Fitting a minibinder to a DUF4825 domain

The site on this DUF4825 domain-containing protein from Bacillales posed a problem of mixed chemistry. Nonpolar side chains, which gain from burial, lay among carboxylates, amides and exposed backbone, which need polar partners once water is displaced. A 63-residue minibinder had to accommodate both.

Target sequence: MKRVLFFILFLGLAGCTQLDENAETAQQHLIDLGYDVKSYEGSQPYSFTKGDLGNMPHNFIWAVQSTSPEPYFGEEITQQIFLVEDHPLNEIYSDQEGFGDKVEVRVFMLNDQIIGGTSSPTGEGISGSASSIDGRSPEDVQGENLNELLREWEEGR

Starting binder: MKMKKNGRSATIKIDDPDLKEPLFAYLTRSGDLYIYDSDGSLIEDSDEAEKYKDEIKKLLKKQ

Predicted starting complex, target first:
Amino acid sequence: MKRVLFFILFLGLAGCTQLDENAETAQQHLIDLGYDVKSYEGSQPYSFTKGDLGNMPHNFIWAVQSTSPEPYFGEEITQQIFLVEDHPLNEIYSDQEGFGDKVEVRVFMLNDQIIGGTSSPTGEGISGSASSIDGRSPEDVQGENLNELLREWEEGR
Amino acid sequence: MKMKKNGRSATIKIDDPDLKEPLFAYLTRSGDLYIYDSDGSLIEDSDEAEKYKDEIKKLLKKQ
Repeated sequence: MKRVLFFILFLGLAGCTQLDENAETAQQHLIDLGYDVKSYEGSQPYSFTKGDLGNMPHNFIWAVQSTSPEPYFGEEITQQIFLVEDHPLNEIYSDQEGFGDKVEVRVFMLNDQIIGGTSSPTGEGISGSASSIDGRSPEDVQGENLNELLREWEEGR
Repeated sequence: MKMKKNGRSATIKIDDPDLKEPLFAYLTRSGDLYIYDSDGSLIEDSDEAEKYKDEIKKLLKKQ
């Protein structure tokens, strides 16, 4: 029994897994959307203030979300980062020279819940803006309201 | 590259030897151009933005 406990404790110290419960939740979300998850790239903290929304890149990140950024000011969001295929951006960038065949998806989580995220193409020399998890641009999400939204956020800095 | 061909919005870094700092442009699908400084602030001076607009649009169309 003590040898089993020591072995379990030792495994616990050496077993910092790449895929904890929140990463598993984020991965399953992408699988449910129909994406072919190829790798988990880890997590990164992300936080922003009301003033940050007046500036790139935060304005474009939040322009593609379905929810208002206001509840999240100052909160510590965890970005769960994956490389996927069979994503809408794979089709959009299929003819783009330098496209790396994979799409980076960042699933934003707060308090163990998915609150949004971004996607972008990978590859050397690829230029692109943040899209929603499902590959929609700021114009796709906001339509004709994009300019007004960006201006409102700039004025609130 | 070929962003005009797929109708996609694009962000491009403007790195010009005559600039103190690089600039960033966001070109919408409809062709509106937003220019940001290195701190991420929108450049509202229309004379400065206009200086680069035509050149940036040509560069993005050829990509």

The binder's strands and loops faced the target's helices and loops. All structures were computed, and each gain, loss or tie in binding was likewise calculated rather than measured. Every round modified the best design so far, called the current lead. Mutations always refer to the binder.

1. T11F enlarged a residue on the second strand whose backbone hydrogen-bonded to target S127. According to the model, it likely had no effect on binding, and it was not kept. The ring packed against target M56 and F60 and the backbone bond survived. Elsewhere, binder E44 met target R151, while binder Y34 lost its hydrogen bond to N147, so gains and losses may have cancelled.

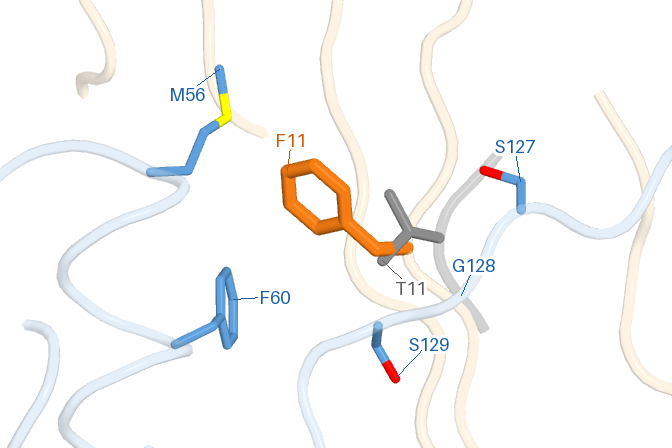
T11F near target M56, F60 and S127, with the old side chain gray, the new one orange and target residues blue. Here and below, any dashes link polar atoms that lie close in one sampled model; the description keeps to bonds found in a majority of the models.

2. Y34L replaced a fourth-strand tyrosine that hydrogen-bonded to target N147 and packed against N147 and L150. The predicted effect on binding was null, and the starting design remained the lead. The variant could not be placed reliably on the target, so the tie said little about what leucine did there.

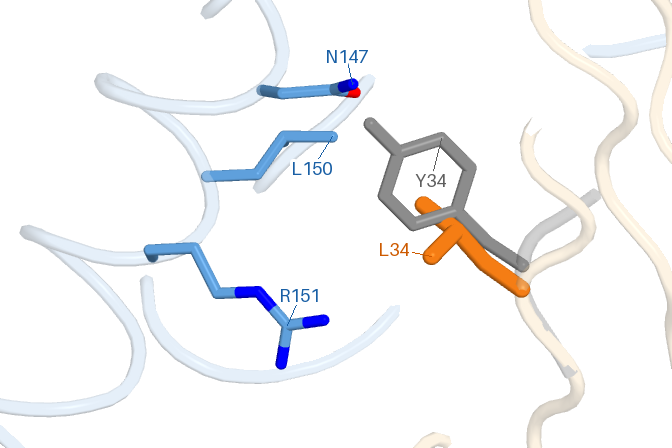
Y34L beside target N147, L150 and R151.

3. M3F+Y26L altered a first-strand methionine resting on target S127 and a third-strand tyrosine that packed against F60, S129, P138 and E139 and hydrogen-bonded to E139. The variant was expected to bind more weakly than the current lead and was dropped. Its pose was uncertain. Leucine lacks the reach and hydroxyl of tyrosine, a plausible cost, although M3F could also have contributed.

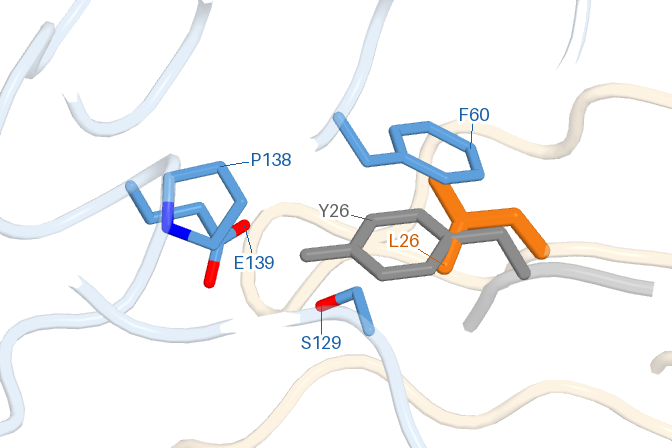
Y26L with target F60, S129, P138 and E139.

4. K5Y+Y26D+L42M changed the same tyrosine, a first-strand lysine that grazed target D95, and a loop leucine lying against target E154. The model marked it a likely setback, and it was discarded without a dependable pose. Aspartate would have removed the ring and brought negative charge near target E139. Both losing variants at position 26 suggested a need for the tyrosine, but neither tested it alone.

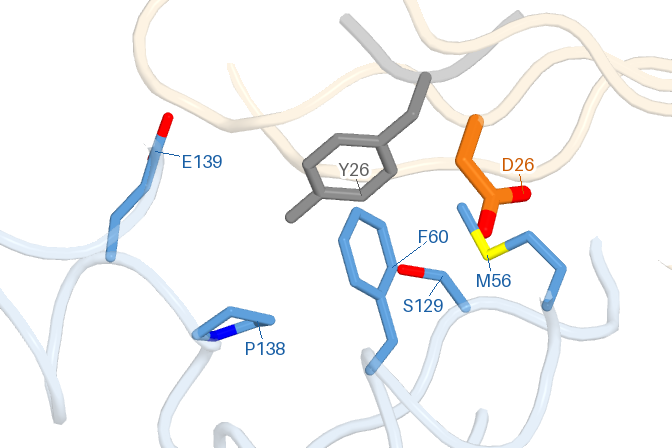
Y26D with target M56, F60, S129, P138 and E139.

5. S41G+L42F changed neighboring loop residues: the serine hydrogen-bonded to target N55 and R157, and the leucine touched E154. By prediction, this variant should have bound less tightly than the current lead, and it was set aside. No trustworthy geometry emerged. A lost hydroxyl, a looser loop or a bulkier ring could each have been responsible.

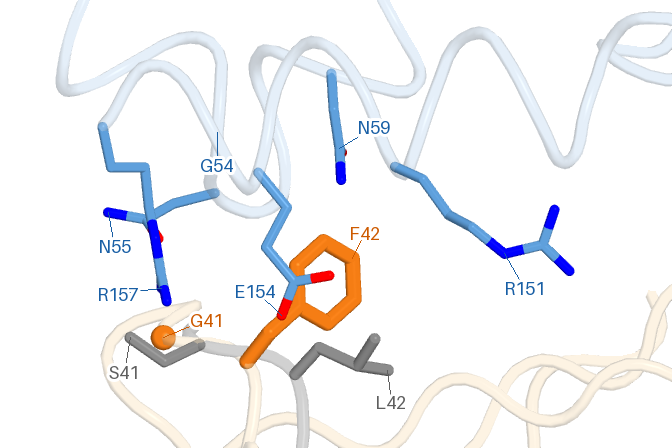
S41G+L42F near target N55, N59, E154 and R157.

6. E44K reversed the charge of a loop glutamate lying close to target E154. In the model, binding probably improved, and the variant became the current lead. The lysine packed against E154 and formed a salt bridge with it, while binder R8 and R29 gained packing against target Y93 and E139, respectively. Exchanging repulsion for attraction was the likely reason.

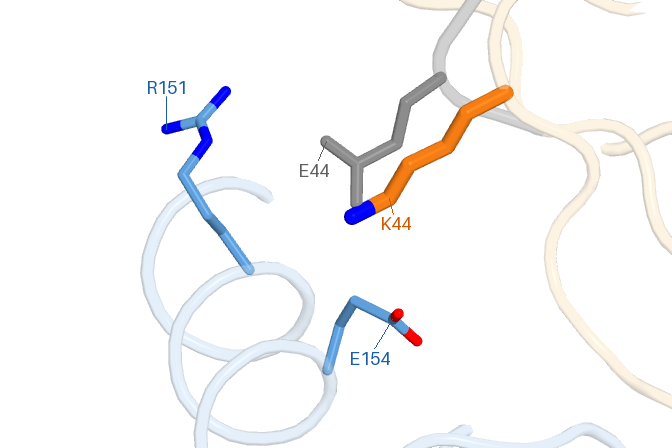
E44K beside target R151 and E154.

7. S9R+A10V+Y36M altered two residues on the second strand and one on the fourth. S9 had hydrogen-bonded to target E139, A10 had brushed S127 through S129, and Y36 had packed against M56 and F60 while hydrogen-bonding to N59. The model indicated that binding likely fell sharply, and the set was rejected. With no reliable pose, crowding on the second strand could not be distinguished from loss of the tyrosine.

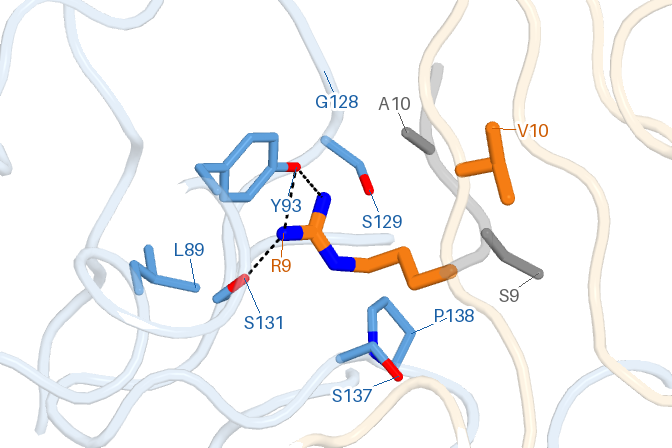
S9R and A10V near target Y93, G128, S129, S137 and P138.

8. R29G removed a loop arginine that formed a salt bridge with target D140, packed against E139 and hydrogen-bonded to E139 through its backbone. The computed effect on binding was strongly unfavorable, so the arginine stayed. The pose was unresolved, but glycine presumably left this acidic pair without a countercharge and may also have loosened the loop.

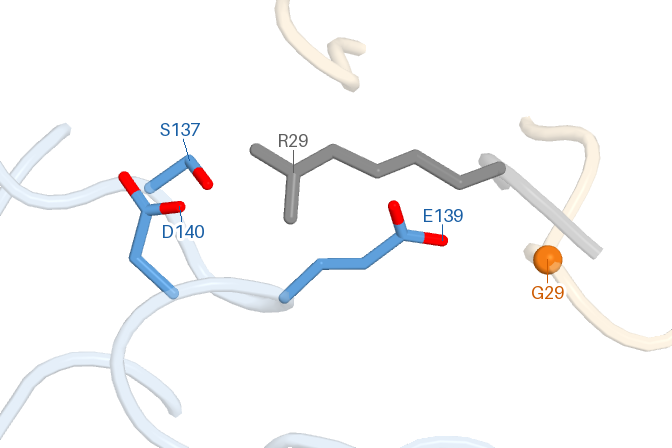
R29G with target S137, E139 and D140.

9. S41N put an amide in place of the loop serine, which in the current lead made only glancing contact with target N55 and R157. This variant was expected to bind far more weakly and was not retained. It had no dependable pose, and the serine's slight contacts did not explain so large a loss.

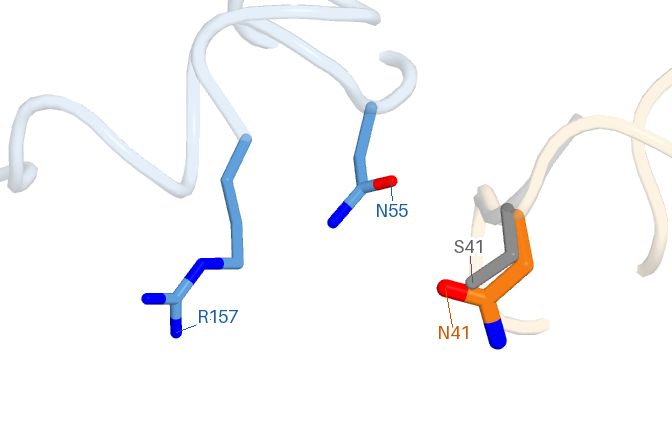
S41N beside target N55 and R157.

10. T28F+S41T changed that serine again, along with a third-strand threonine that scarcely reached target E139 and N147. The pair was likely an improvement, by calculation, and became the current lead. F28 packed against E139, L146, N147 and L150, whereas T41 remained as peripheral as serine. The binder shifted: T11 gained packing on target M56 and F60, and Y26 on E139, while R8 lost contacts with S131 and S137, and S9 its bond to E139. Burial of the ring was an attractive explanation, although this round could not separate the mutations.

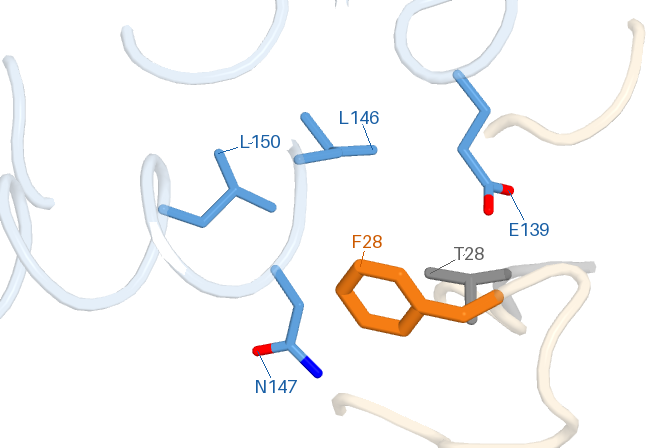
T28F with target E139, L146, N147 and L150.

11. F28S replaced the ring lying against target E139, L146, N147 and L150, leaving T41 in place. The prediction was that it should bind much less tightly than the current lead, so F28 was kept. Serine only grazed E139, and the pose shifted, reversing the contact changes just described for binder R8, S9, T11 and Y26. This single mutation supported the inference that the ring both covered a nonpolar patch and set the binder's position.

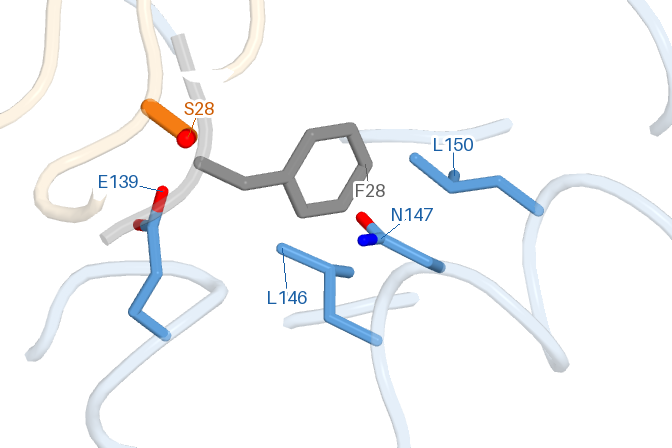
F28S with target E139, L146, N147 and L150.

12. G40I added a branched side chain to a loop glycine that shared a backbone-to-backbone hydrogen bond with target M56. Modelled binding probably deteriorated severely, and the mutation was abandoned. No convincing pose was obtained. Glycine permits close approach and backbone angles that isoleucine resists, and either property might have been needed for that bond.

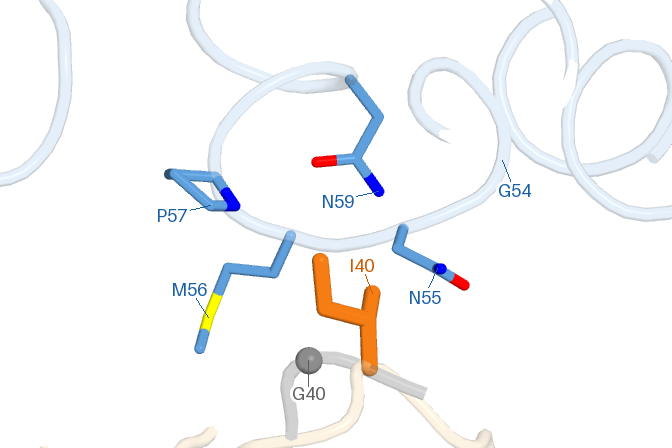
G40I, laid onto the earlier design's pose, near target N55, M56, P57 and N59.

13. S9D+D37T changed a second-strand serine that no longer had a steady target contact and a fourth-strand aspartate at the fringe of target M56. According to the model, binding was likely unaffected, and the lead stood. D9 lay near the like charge of target E139, T37 remained marginal, and binder T11 lost its packing on M56. The contacts did not explain why these apparent drawbacks were tolerated.

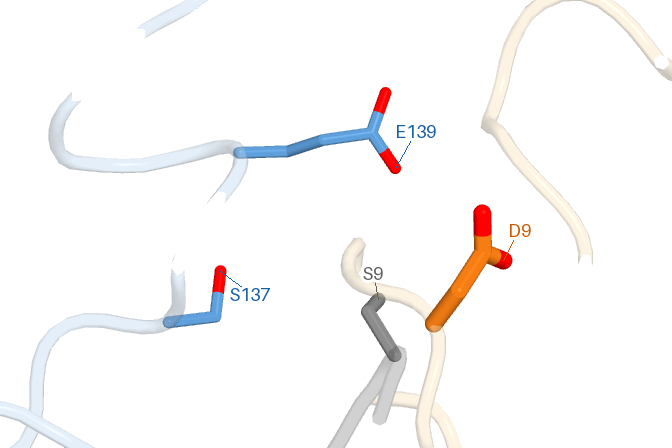
S9D near target S137 and E139.

14. R8V+L42I replaced the leucine against target E154 and a loop arginine that packed on I92, hydrogen-bonded to the backbone of G135 and formed a salt bridge with D140. The predicted effect on binding was highly unfavorable, and neither mutation was kept. The pose was uncertain. Valine could supply neither polar interaction, making R8V the likelier cause, though L42I was not tested alone.

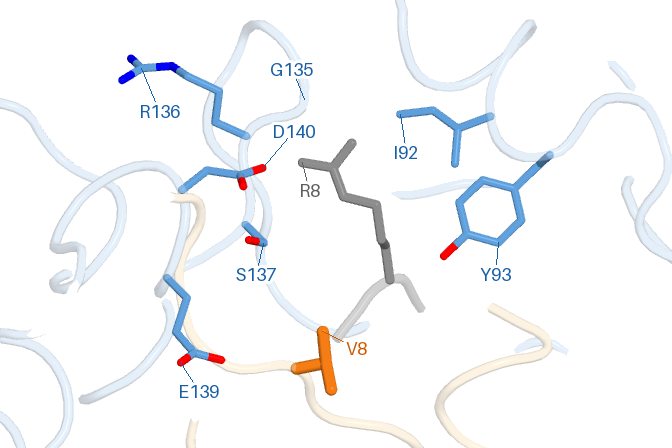
R8V, laid onto the earlier design's pose, near target I92, Y93, G135 and D140.

15. K4L+N6H+T11F changed the first two strands. K4 had packed on target G125, N6 had skimmed S127 through S129, and T11 had rested against M56 and F60. The variant was expected to bind far more tightly and became the current lead. In a shifted pose, L4 packed against target Y93, Q96 and P121, while H6 packed against I92 and S137 and hydrogen-bonded to the G135 backbone. F11 now lay on G128 and S129. Binder K5 gained a backbone hydrogen bond to Y93, and R29 lost a hydrogen bond to S137. Better burial along the first strand plausibly helped, but no mutation could take sole credit; T11F alone had been neutral in an earlier background.

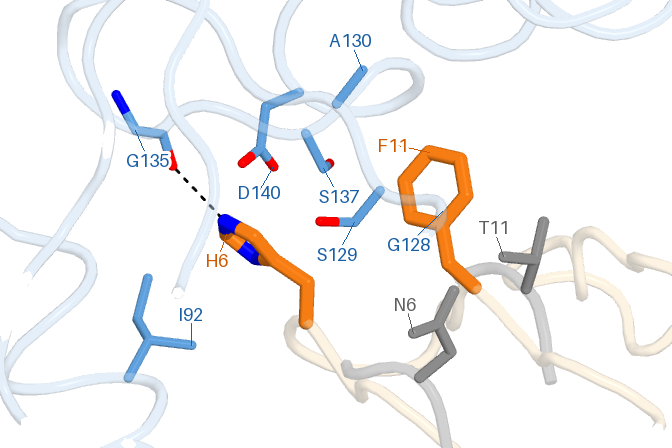
N6H and T11F, with the old binder laid onto the new pose, near target I92, G128, S129, G135 and S137.

16. Y34F removed the hydroxyl from a tyrosine that now hydrogen-bonded to target N147 and R151 and packed on L150. In the model it was likely a wash, and tyrosine was retained. Phenylalanine packed against all three residues, suggesting that the hydrogen bonds offered little net advantage over packing.

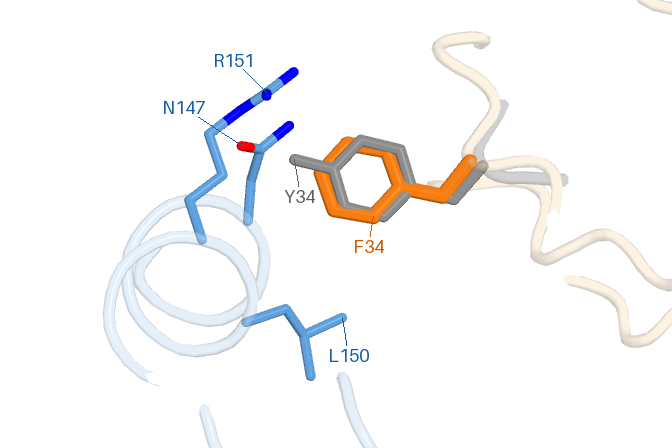
Y34F with target N147, L150 and R151.

17. L42R placed a positive charge at the loop position that packed against target E154. By prediction, the variant should have bound about as well as the current lead, which was kept. Arginine preserved the packing and added a salt bridge to E154. Because binder K44 already paired with that carboxylate, a second cation may have had little to add.

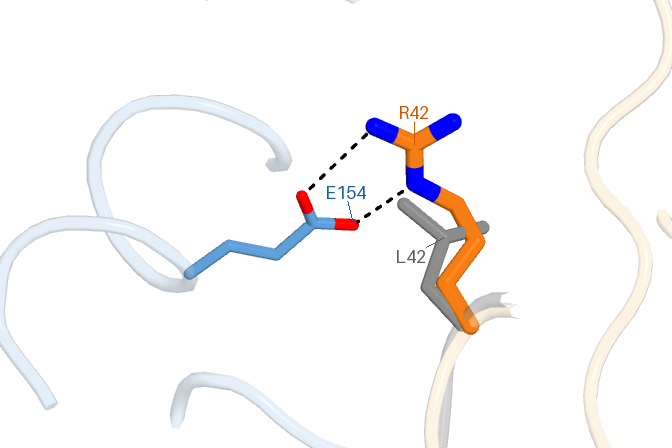
L42R beside target E154.

The best design was the lead from round 15, carrying K4L+N6H+T11F+T28F+S41T+E44K. It was predicted to bind far better than the starting design, and its interface was modelled with confidence.

Final binder: MKMLKHGRSAFIKIDDPDLKEPLFAYLFRSGDLYIYDSDGTLIKDSDEAEKYKDEIKKLLKKQ

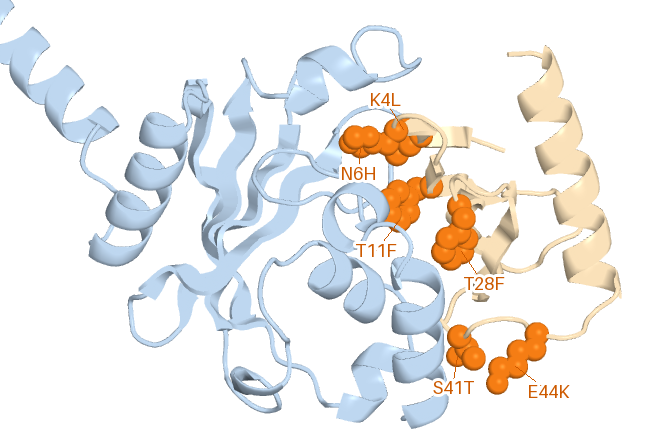
The final complex, with the target pale blue, the binder pale orange and side chains that differ from the start as orange spheres.

The predictions favored a large nonpolar ring at binder position 28, against target L146 and L150, and positive side chains at 29 and 44, opposite D140 and E154. They also favored L4, H6 and F11 as a set, spanning the surface from target Y93 and P121 to G135 and S129. Binder F24, Y26 and Y36 covered target M56 and F60, although their individual worth was not isolated, and glycine at 40 was preferred to isoleucine beside the M56 backbone. Position 34 accepted either tyrosine or phenylalanine, and position 42 either leucine or arginine.

The calculations argued against stripping the side chain from 28 or 29, negative charge at 44, asparagine at 41 and bulk at 40. Less certainly, they discouraged replacing Y26, Y36 or R8, though R8 was not among the final contacts. An added salt bridge was associated with a predicted gain where it replaced a repulsion, but not where the target's charge already had a partner.